Side-chain changes in a nanobody designed against an acyl-ACP thioesterase hotdog domain

Our target is the acyl-ACP thioesterase N-terminal hotdog domain-containing protein from Bacteroidota.

Target sequence: MINNSFSYTLIVSESDIDTLNHVNNITYLQWVQNAAQKHWAILSNSEIDENYVWVVIRHEIDYFLPAILNDKITVSTYIGDSYGVKSERFVKIKKGDKILAKAKTIWCLLDKNTMKPVKVPSEIMAILQSEKA

Starting nanobody, numbered sequentially along the chain like the target: EVQLVESGGRLVRTGGSLRLSCAASGFNSNTLYAGWFRQAPGKEREVVAAIEIANGITTHASFVKGRFTISRDNAKNTVYLQMNSLKPEDTAVYYCAAMTVDEDTDELTWPYWGQGTQVTVSS

A model of the two together, with the target as the first chain:
């Protein structure tokens, strides 16, 4: 019922900021990947996880505003189009109503036993295309 | 160019432990995974474990889960396979390999392989 989208929150800590007292760009990418991993953990199951793994092949990220220490951050994600061996994912990083960054990530499905790309099976495709009720 | 050199293969007793090393050089932004594969005589090469270069996320084949652990030392550019509770069926040549993405086609392949290192597990 909530398969297409996911969000989580975090508080910016000292380990997240650079010498300019802003969150560095690498941390934004970590938050983007965390959103995808947390979401897939909810959607997947042990049978899928024994046989398949997702890898990132491309990140496209736009940075709009900085984050600073103690900011409450909401990371929201939804699954876009999925085709062949790939799935698109979109992420927004927000502080209140302000968008700090947006990302598009291209994920590729691998057969875990061969570590080669595999066409997304129908059971996984159904998961990726589920809509929120 | 990616270069991979394995070491550490030897004869060990059943139940023993062994750590394989893969000295890697030439990794770039298109190098997504490093991995260990093995090939027993008369068998097809099979994946043992893989590690994502950017984030350190690991994947292990089900037949080795709990016995083998892949890891990487970023400072030394070395990929390890820790092998515990070894069995005779683990006897194989073990290969280090690297997965890359083609910049033009986004195709993922394993184009780079080491020479292999022999692991023999005696009963």
């Amino acid at each position: 019922m909530i398969n297409n989208s996911f969000s989580y929150t975090l508080i910016v800590s000292e380990s997240d900021i650079d010498t300019l007292n802003h969150v560095n760009n690498i941390t934004y990418l970590q938050w983007v990947q965390n959103a995808a991993q947390k979401h897939w953990a909810i959607l997947s199951n042990s049978e899928i996880d024994e046989n398949y793994v997702w890898v990132v092949i491309r990140h496209e990220i736009d940075y709009f505003l900085p984050a600073i220490l103690n900011d409450k951050i909401t990371v929201s994600t939804y699954i876009g189009d999925s085709y062949g061996v790939k799935s698109e994912r979109f992420v927004k990083i927000k502080k209140g109503d302000k968008i700090l960054a947006k990302a598009k990530t291209i994920w590729c499905l691998l057969d875990k036993n061969t570590m080669k790309p595999v066409k997304v099976p129908s059971e996984i495709m159904a998961i990726l295309q589920s809509e929120k009720a | 160019e990616v270069q991979l050199v394995e070491s550490g293969g030897r004869l060990v007793r059943t139940g023993g432990s062994l750590r394989l090393s893969c000295a890697a050089s030439g990794f770039n932004s298109n190098t997504l995974y490093a991995g260990w594969f093995r090939q027993a005589p008369g068998k097809e090469r099979e994946v043992v474990a893989a590690i994502e270069i950017a984030n350190g996320i690991t994947t292990h084949a089900s037949f080795v889960k709990g016995r083998f652990t892949i890891s990487r030392d970023n400072a030394k550019n070395t990929v390890y396979l820790q092998m515990n509770s070894l069995k005779p069926e683990d006897t194989a040549v073990y290969y280090c390999a690297a997965m890359t993405v083609d910049e033009d086609t986004d195709e993922l392949t394993w184009p780079y392989w080491g020479q292999g290192t022999q692991v023999t597990v005696s009963s």

Every structure and every shift in binding here is a computer prediction, not a measurement.

Mutant 1. We begin in the binder's CDR3 with W110V, which is predicted to impair binding severely. In the parent sequence, our best design so far, W110 lies against target M115 and hydrogen-bonds to its backbone. Valine has neither the broad ring nor its NH donor, and the mutant cannot be placed reliably on the target. That suggests the tryptophan is an anchor, and it stays.

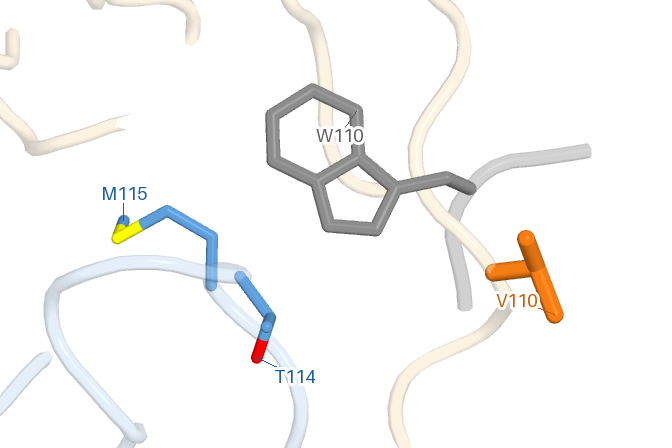
W110V beside target T114 and M115, with the old side chain in gray, the new one in orange and target residues in blue. These views use one predicted model apiece and draw its polar contacts as dashes; the text follows the consensus of the predictions, so the two can differ.

Mutant 2. D106L, also in CDR3, gives a predicted gain. The aspartate touches target I57 and forms a salt bridge with target K86. Leucine gives up the bridge but keeps I57, while binder L32, M99 and V101 pick up contacts with target V55, M115 and I57, respectively. Better packing on these nonpolar strand residues seems to outweigh the lost charge pair. We carry D106L forward.

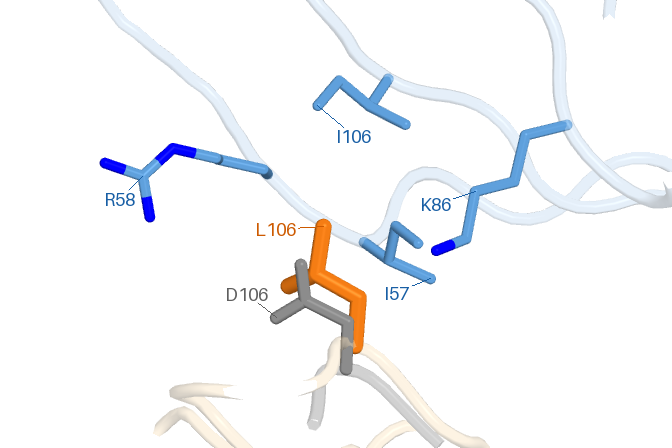
D106L with target I57, R58, K86 and I106.

Mutant 3. With E52N in CDR2 and T109S in CDR3, the design ranks higher. Residue 52 only grazes target V55 before and after, residue 109 makes no lasting contact in either form, and binder V47 loses touch with target N113. These contacts don't explain the gain, and we cannot credit either change alone. Both enter the parent sequence.

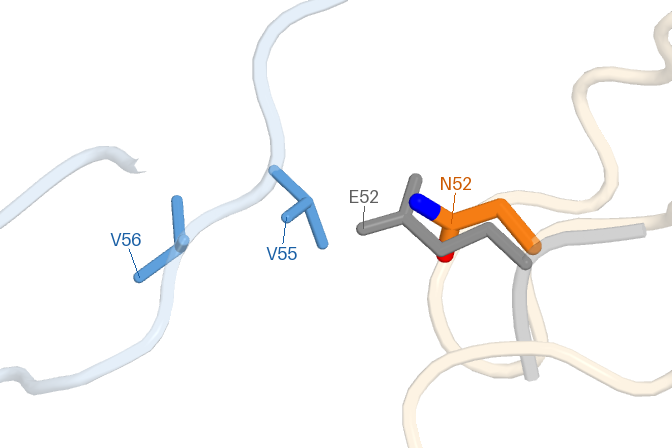
E52N near target V55 and V56.

Mutant 4. Two CDR3 changes, M99I and L108P, bring a large predicted loss. In the parent sequence, M99 rests on target L110 and M115, and L108 meets target I57, C108 and P117. The mutant yields no trustworthy complex. Proline may distort the loop, or branched isoleucine may fit poorly where flexible methionine lies, but we cannot separate the two. Neither is kept.

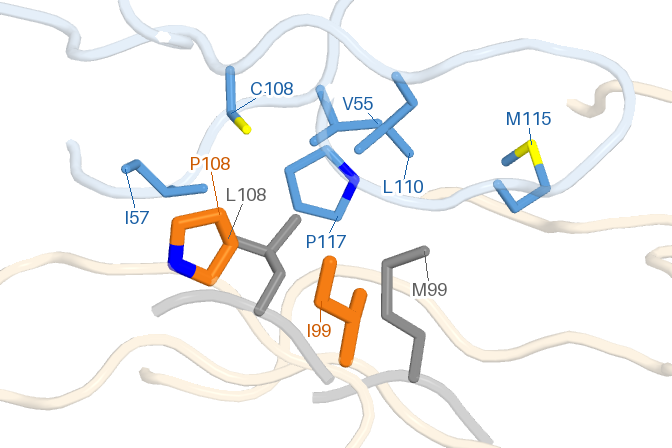
M99I and L108P among target V55, I57, C108, L110, M115 and P117.

Mutant 5. Now take V101W in CDR3, which ranks far lower. Both side chains touch target I57. Elsewhere, binder V47 regains target N113, but binder L106 loses a contact with target R58 that it has in the current parent sequence. The bulky ring may disturb how the rest of the loop settles, so we keep valine.

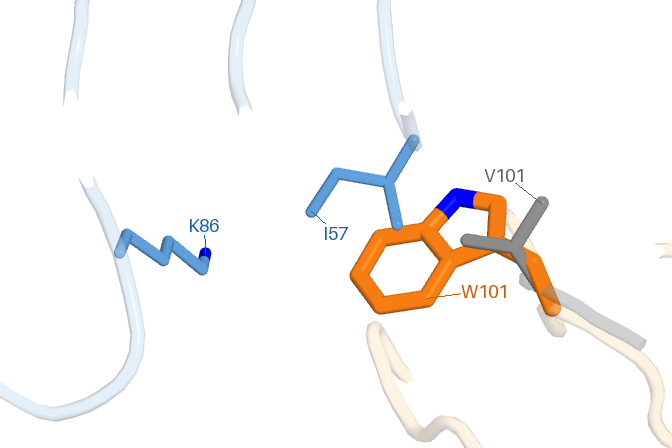
V101W with target I57 and K86.

Mutant 6. L106I is predicted to impair binding. Leucine at this CDR3 position spans target I57 and R58, whereas isoleucine meets only I57, and binder V101 loses its own contact with I57. Notice that the two side chains are isomers with similar hydrophobicity. The difference is probably one of shape, since isoleucine branches closer to the backbone. Leucine stays.

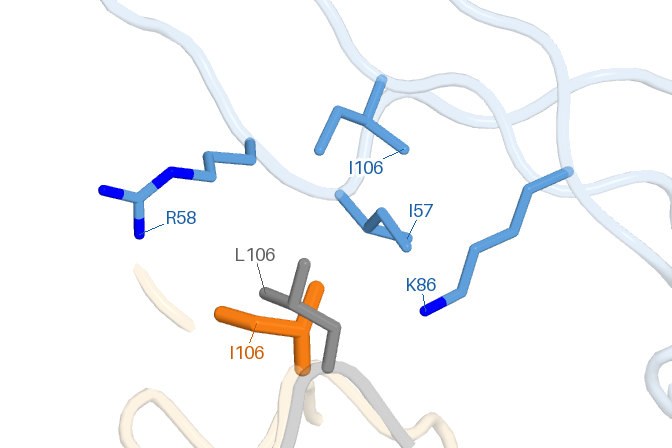
L106I alongside target I57, R58, K86 and I106.

Mutant 7. Moving to CDR1, L32P together with Y33N ranks far lower. L32 sits on target V55, while proline only brushes target V56. Y33 covers target V55, L110 and M115, while asparagine retains just V55. The whole binder shifts: its M99 trades target L110 and M115 for V55, its A50 leaves M115, and its L108 gains target L110. Losing the aromatic ring could be responsible, as could constraining the loop with proline. We drop both.

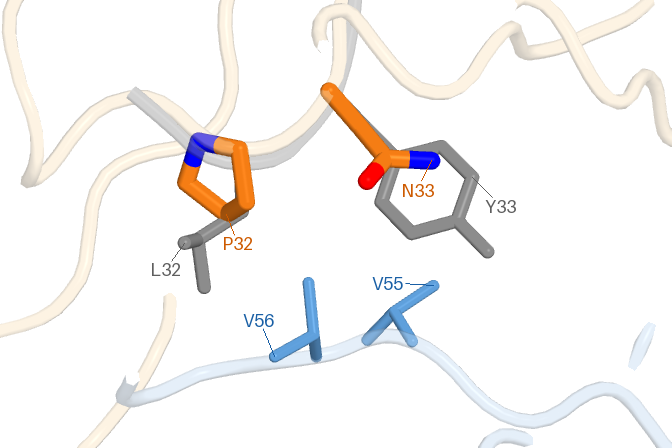
L32P and Y33N near target V55 and V56, with the old binder laid onto the new pose.

Mutant 8. Pairing T59N in CDR2 with L106F in CDR3 produces a predicted loss. Asparagine keeps threonine's contact with target K112, adds a hydrogen bond to that loop residue's backbone and reaches target M115. Phenylalanine keeps leucine's contact with target R58 but loses I57. The ring may fit poorly, though neither change is tested alone. An added hydrogen bond clearly doesn't guarantee a better rank, and the parent sequence stands.

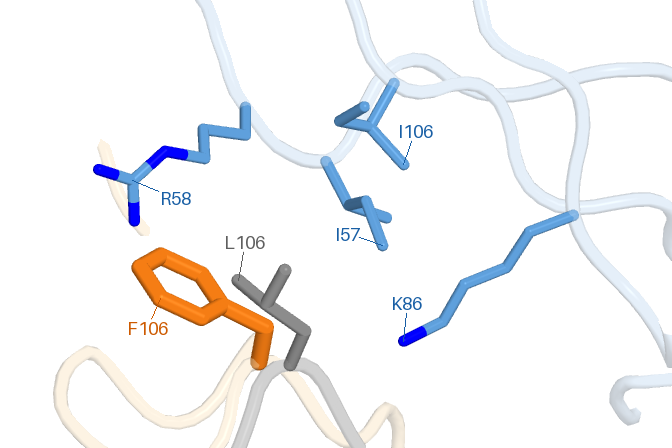
L106F with target I57, R58, K86 and I106.

Mutant 9. For L108Y in CDR3, the predicted loss is large. Leucine nestles among target I57, C108 and P117, but with tyrosine no dependable binding position emerges, so we have no new contacts to read. A reasonable inference is that this nonpolar spot lacks room for a long ring with a polar tip. The change is set aside.

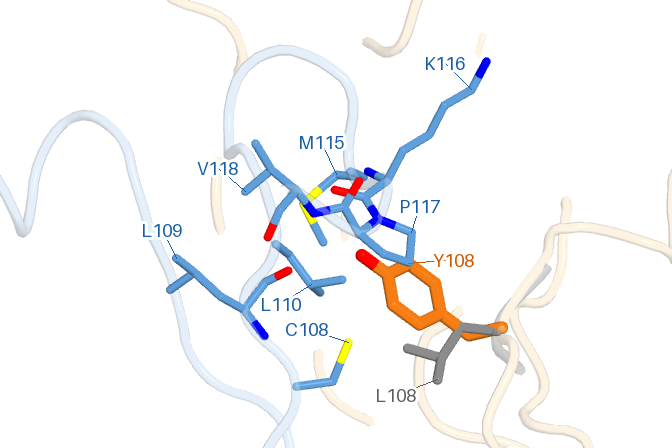
L108Y laid onto the earlier design's pose, with target residues including C108, L110, M115 and P117.

Mutant 10. L106V ranks far lower than the parent sequence. Valine still touches target I57 but misses R58, which leucine reaches. Like isoleucine, it branches next to the backbone, and it is also a carbon shorter. That fits the order of leucine, then isoleucine, then valine, and suggests that reach matters on this part of the target strand. We retain L106.

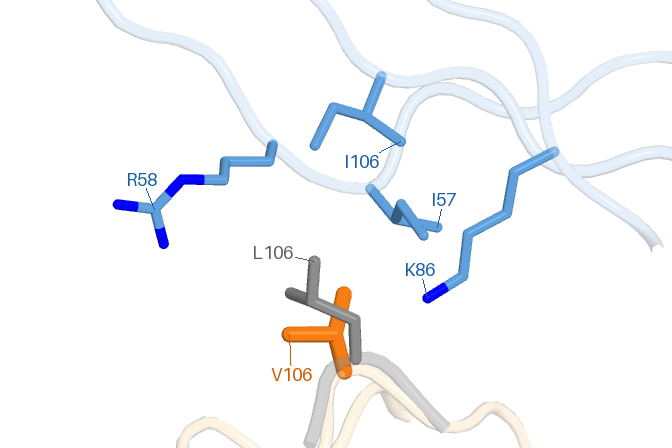
L106V beside target I57, R58, K86 and I106.

Mutant 11. L108V is predicted to improve binding. Valine keeps leucine's contacts with target C108 and P117 and lets go of I57, so extra contact is not the explanation. A compact nonpolar side chain may simply sit more comfortably here, which would also fit the result with tyrosine. Compare position 106, where the same substitution has the opposite effect. L108V joins the parent sequence.

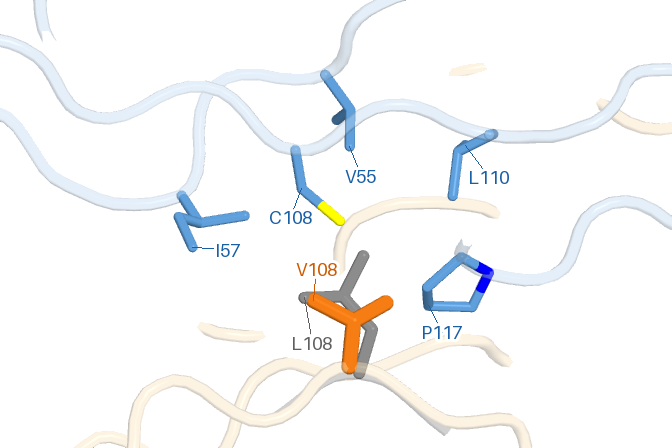
L108V among target V55, I57, C108, L110 and P117.

Mutant 12. Back in CDR1, L32F is predicted to impair binding sharply. Leucine lies on target V55, whereas phenylalanine meets target I57 instead. Binder Y33 loses target L110 and binder M99 loses target M115, although framework V47 gains target N113. The larger side chain appears to unsettle its neighbours' packing, and we stay with leucine.

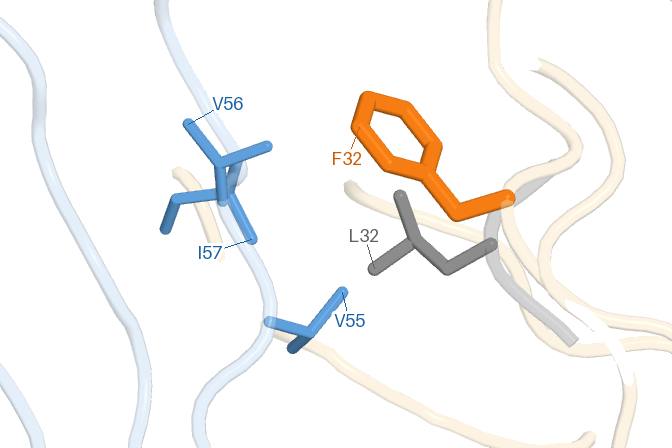
L32F with target V55, V56 and I57.

Mutant 13. D104E in CDR3 leaves predicted binding essentially unchanged. Neither aspartate nor glutamate makes a persistent contact with the target. The charge is the same, and the extra methylene presumably has nothing to press against. The parent sequence keeps D104.

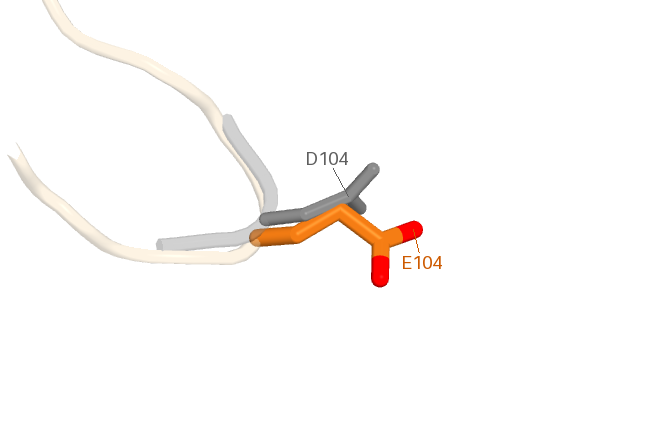
D104E, with no target residue close enough to be drawn.

Mutant 14. With V101A in CDR3, we get a predicted loss. Alanine still touches target I57, and binder L106, which by now rests only on target R58, regains I57. Even so, a lone methyl group offers less nonpolar surface than valine. Taken with the tryptophan result, this points to a preference for intermediate size, and V101 remains.

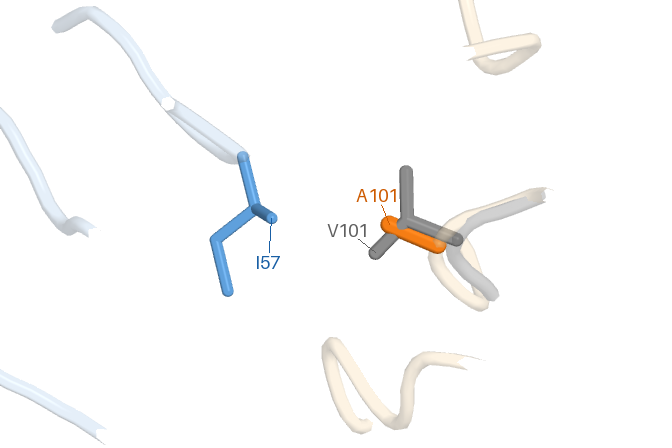
V101A next to target I57.

Mutant 15. E107D combined with S109T ranks about the same. Neither CDR3 position holds a stable contact with the target before or after, and both changes are chemically mild. S109T restores the starting residue, hinting that E52N matters more in mutant 3, though E107D clouds that comparison. Neither change is carried forward.

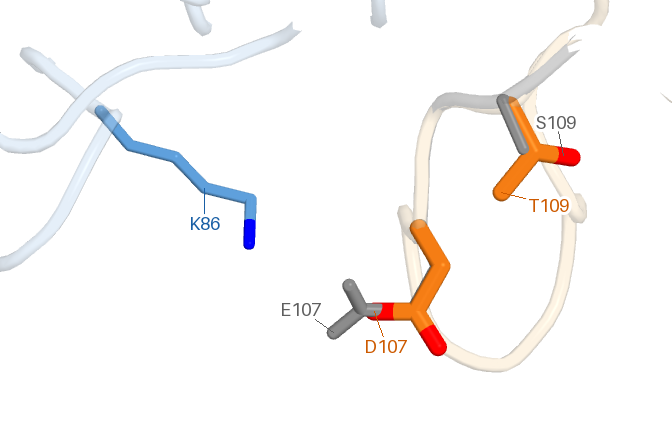
E107D and S109T with target K86.

Mutant 16. T59D in CDR2 makes little difference to predicted binding. Threonine, which now leans on target M115, gives way to an aspartate that forms a salt bridge with target K112. Charge pairs on a surface compete with water, so this one may only repay the lost packing. We keep threonine.

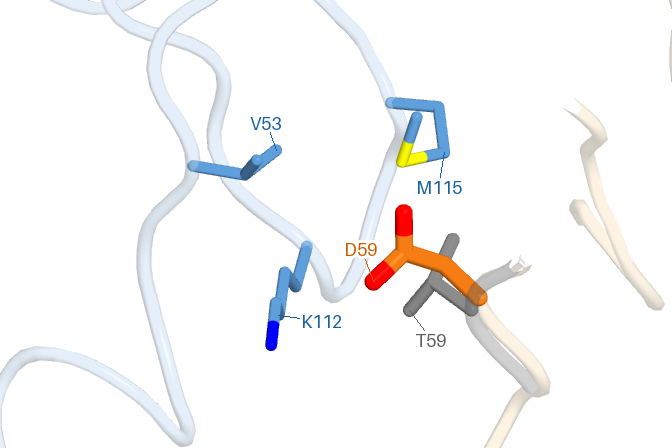
T59D with target V53, K112 and M115.

Mutant 17. Y33P in CDR1 ranks far lower. Tyrosine spreads across target V55, L110 and M115, and with proline in its place the binder has no convincing position on the target. Proline removes the aromatic surface and also restricts the backbone, and either effect could contribute. Y33 stays.

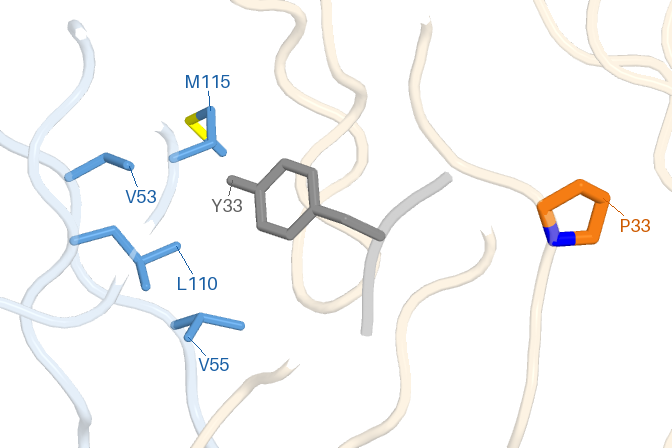
Y33P laid onto the earlier design's pose, with target V53, V55, L110 and M115.

The best design overall is therefore mutant 11, which carries E52N, D106L, L108V and T109S. It ranks far higher than the starting nanobody, and its interface is predicted with confidence.

Final sequence: EVQLVESGGRLVRTGGSLRLSCAASGFNSNTLYAGWFRQAPGKEREVVAAINIANGITTHASFVKGRFTISRDNAKNTVYLQMNSLKPEDTAVYYCAAMTVDEDTLEVSWPYWGQGTQVTVSS

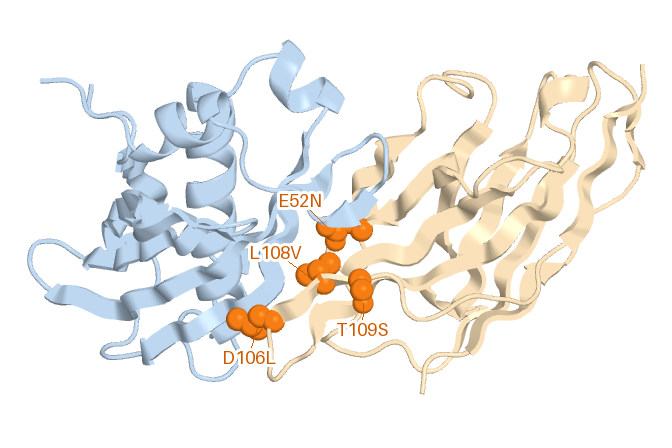
The whole final complex, with the target in pale blue, the binder in pale orange and side chains that differ from the start as orange spheres.

So what does this target want from a binder? The predictions favor well-fitted nonpolar packing across its strands, especially on V55, I57, C108, L110, M115 and P117. Target M115 is the hub, surrounded by binder Y33, V47, A50, T59, M99 and W110. Among these, the predictions support keeping tryptophan at 110, with its hydrogen bond to the target backbone, and tyrosine at 33, with its broad ring. Methionine at 99 looks useful too, although it is never changed alone.

Around that hub, size and shape seem decisive. The favored binder residues are leucine at 32 against target V55, valine at 101 against target I57, leucine at 106 reaching target R58, and compact valine at 108 against target C108 and P117. Asparagine at 52 and serine at 109 are favored as a pair, for reasons the contacts don't reveal. Binder position 59 accepts threonine or aspartate, and mild changes at 104, 107 and 109 appear neutral.

The predictions argue against aromatic bulk at binder positions 32, 101 and 108, against shrinking 101 or 110, and against branching next to the backbone at 106. Every mutant that puts proline into a contacting loop position ranks far lower. Finally, neither modelled salt bridge, to target K86 or K112, beats the uncharged alternative, so on this surface the predictions favor a good fit ahead of added charge pairs.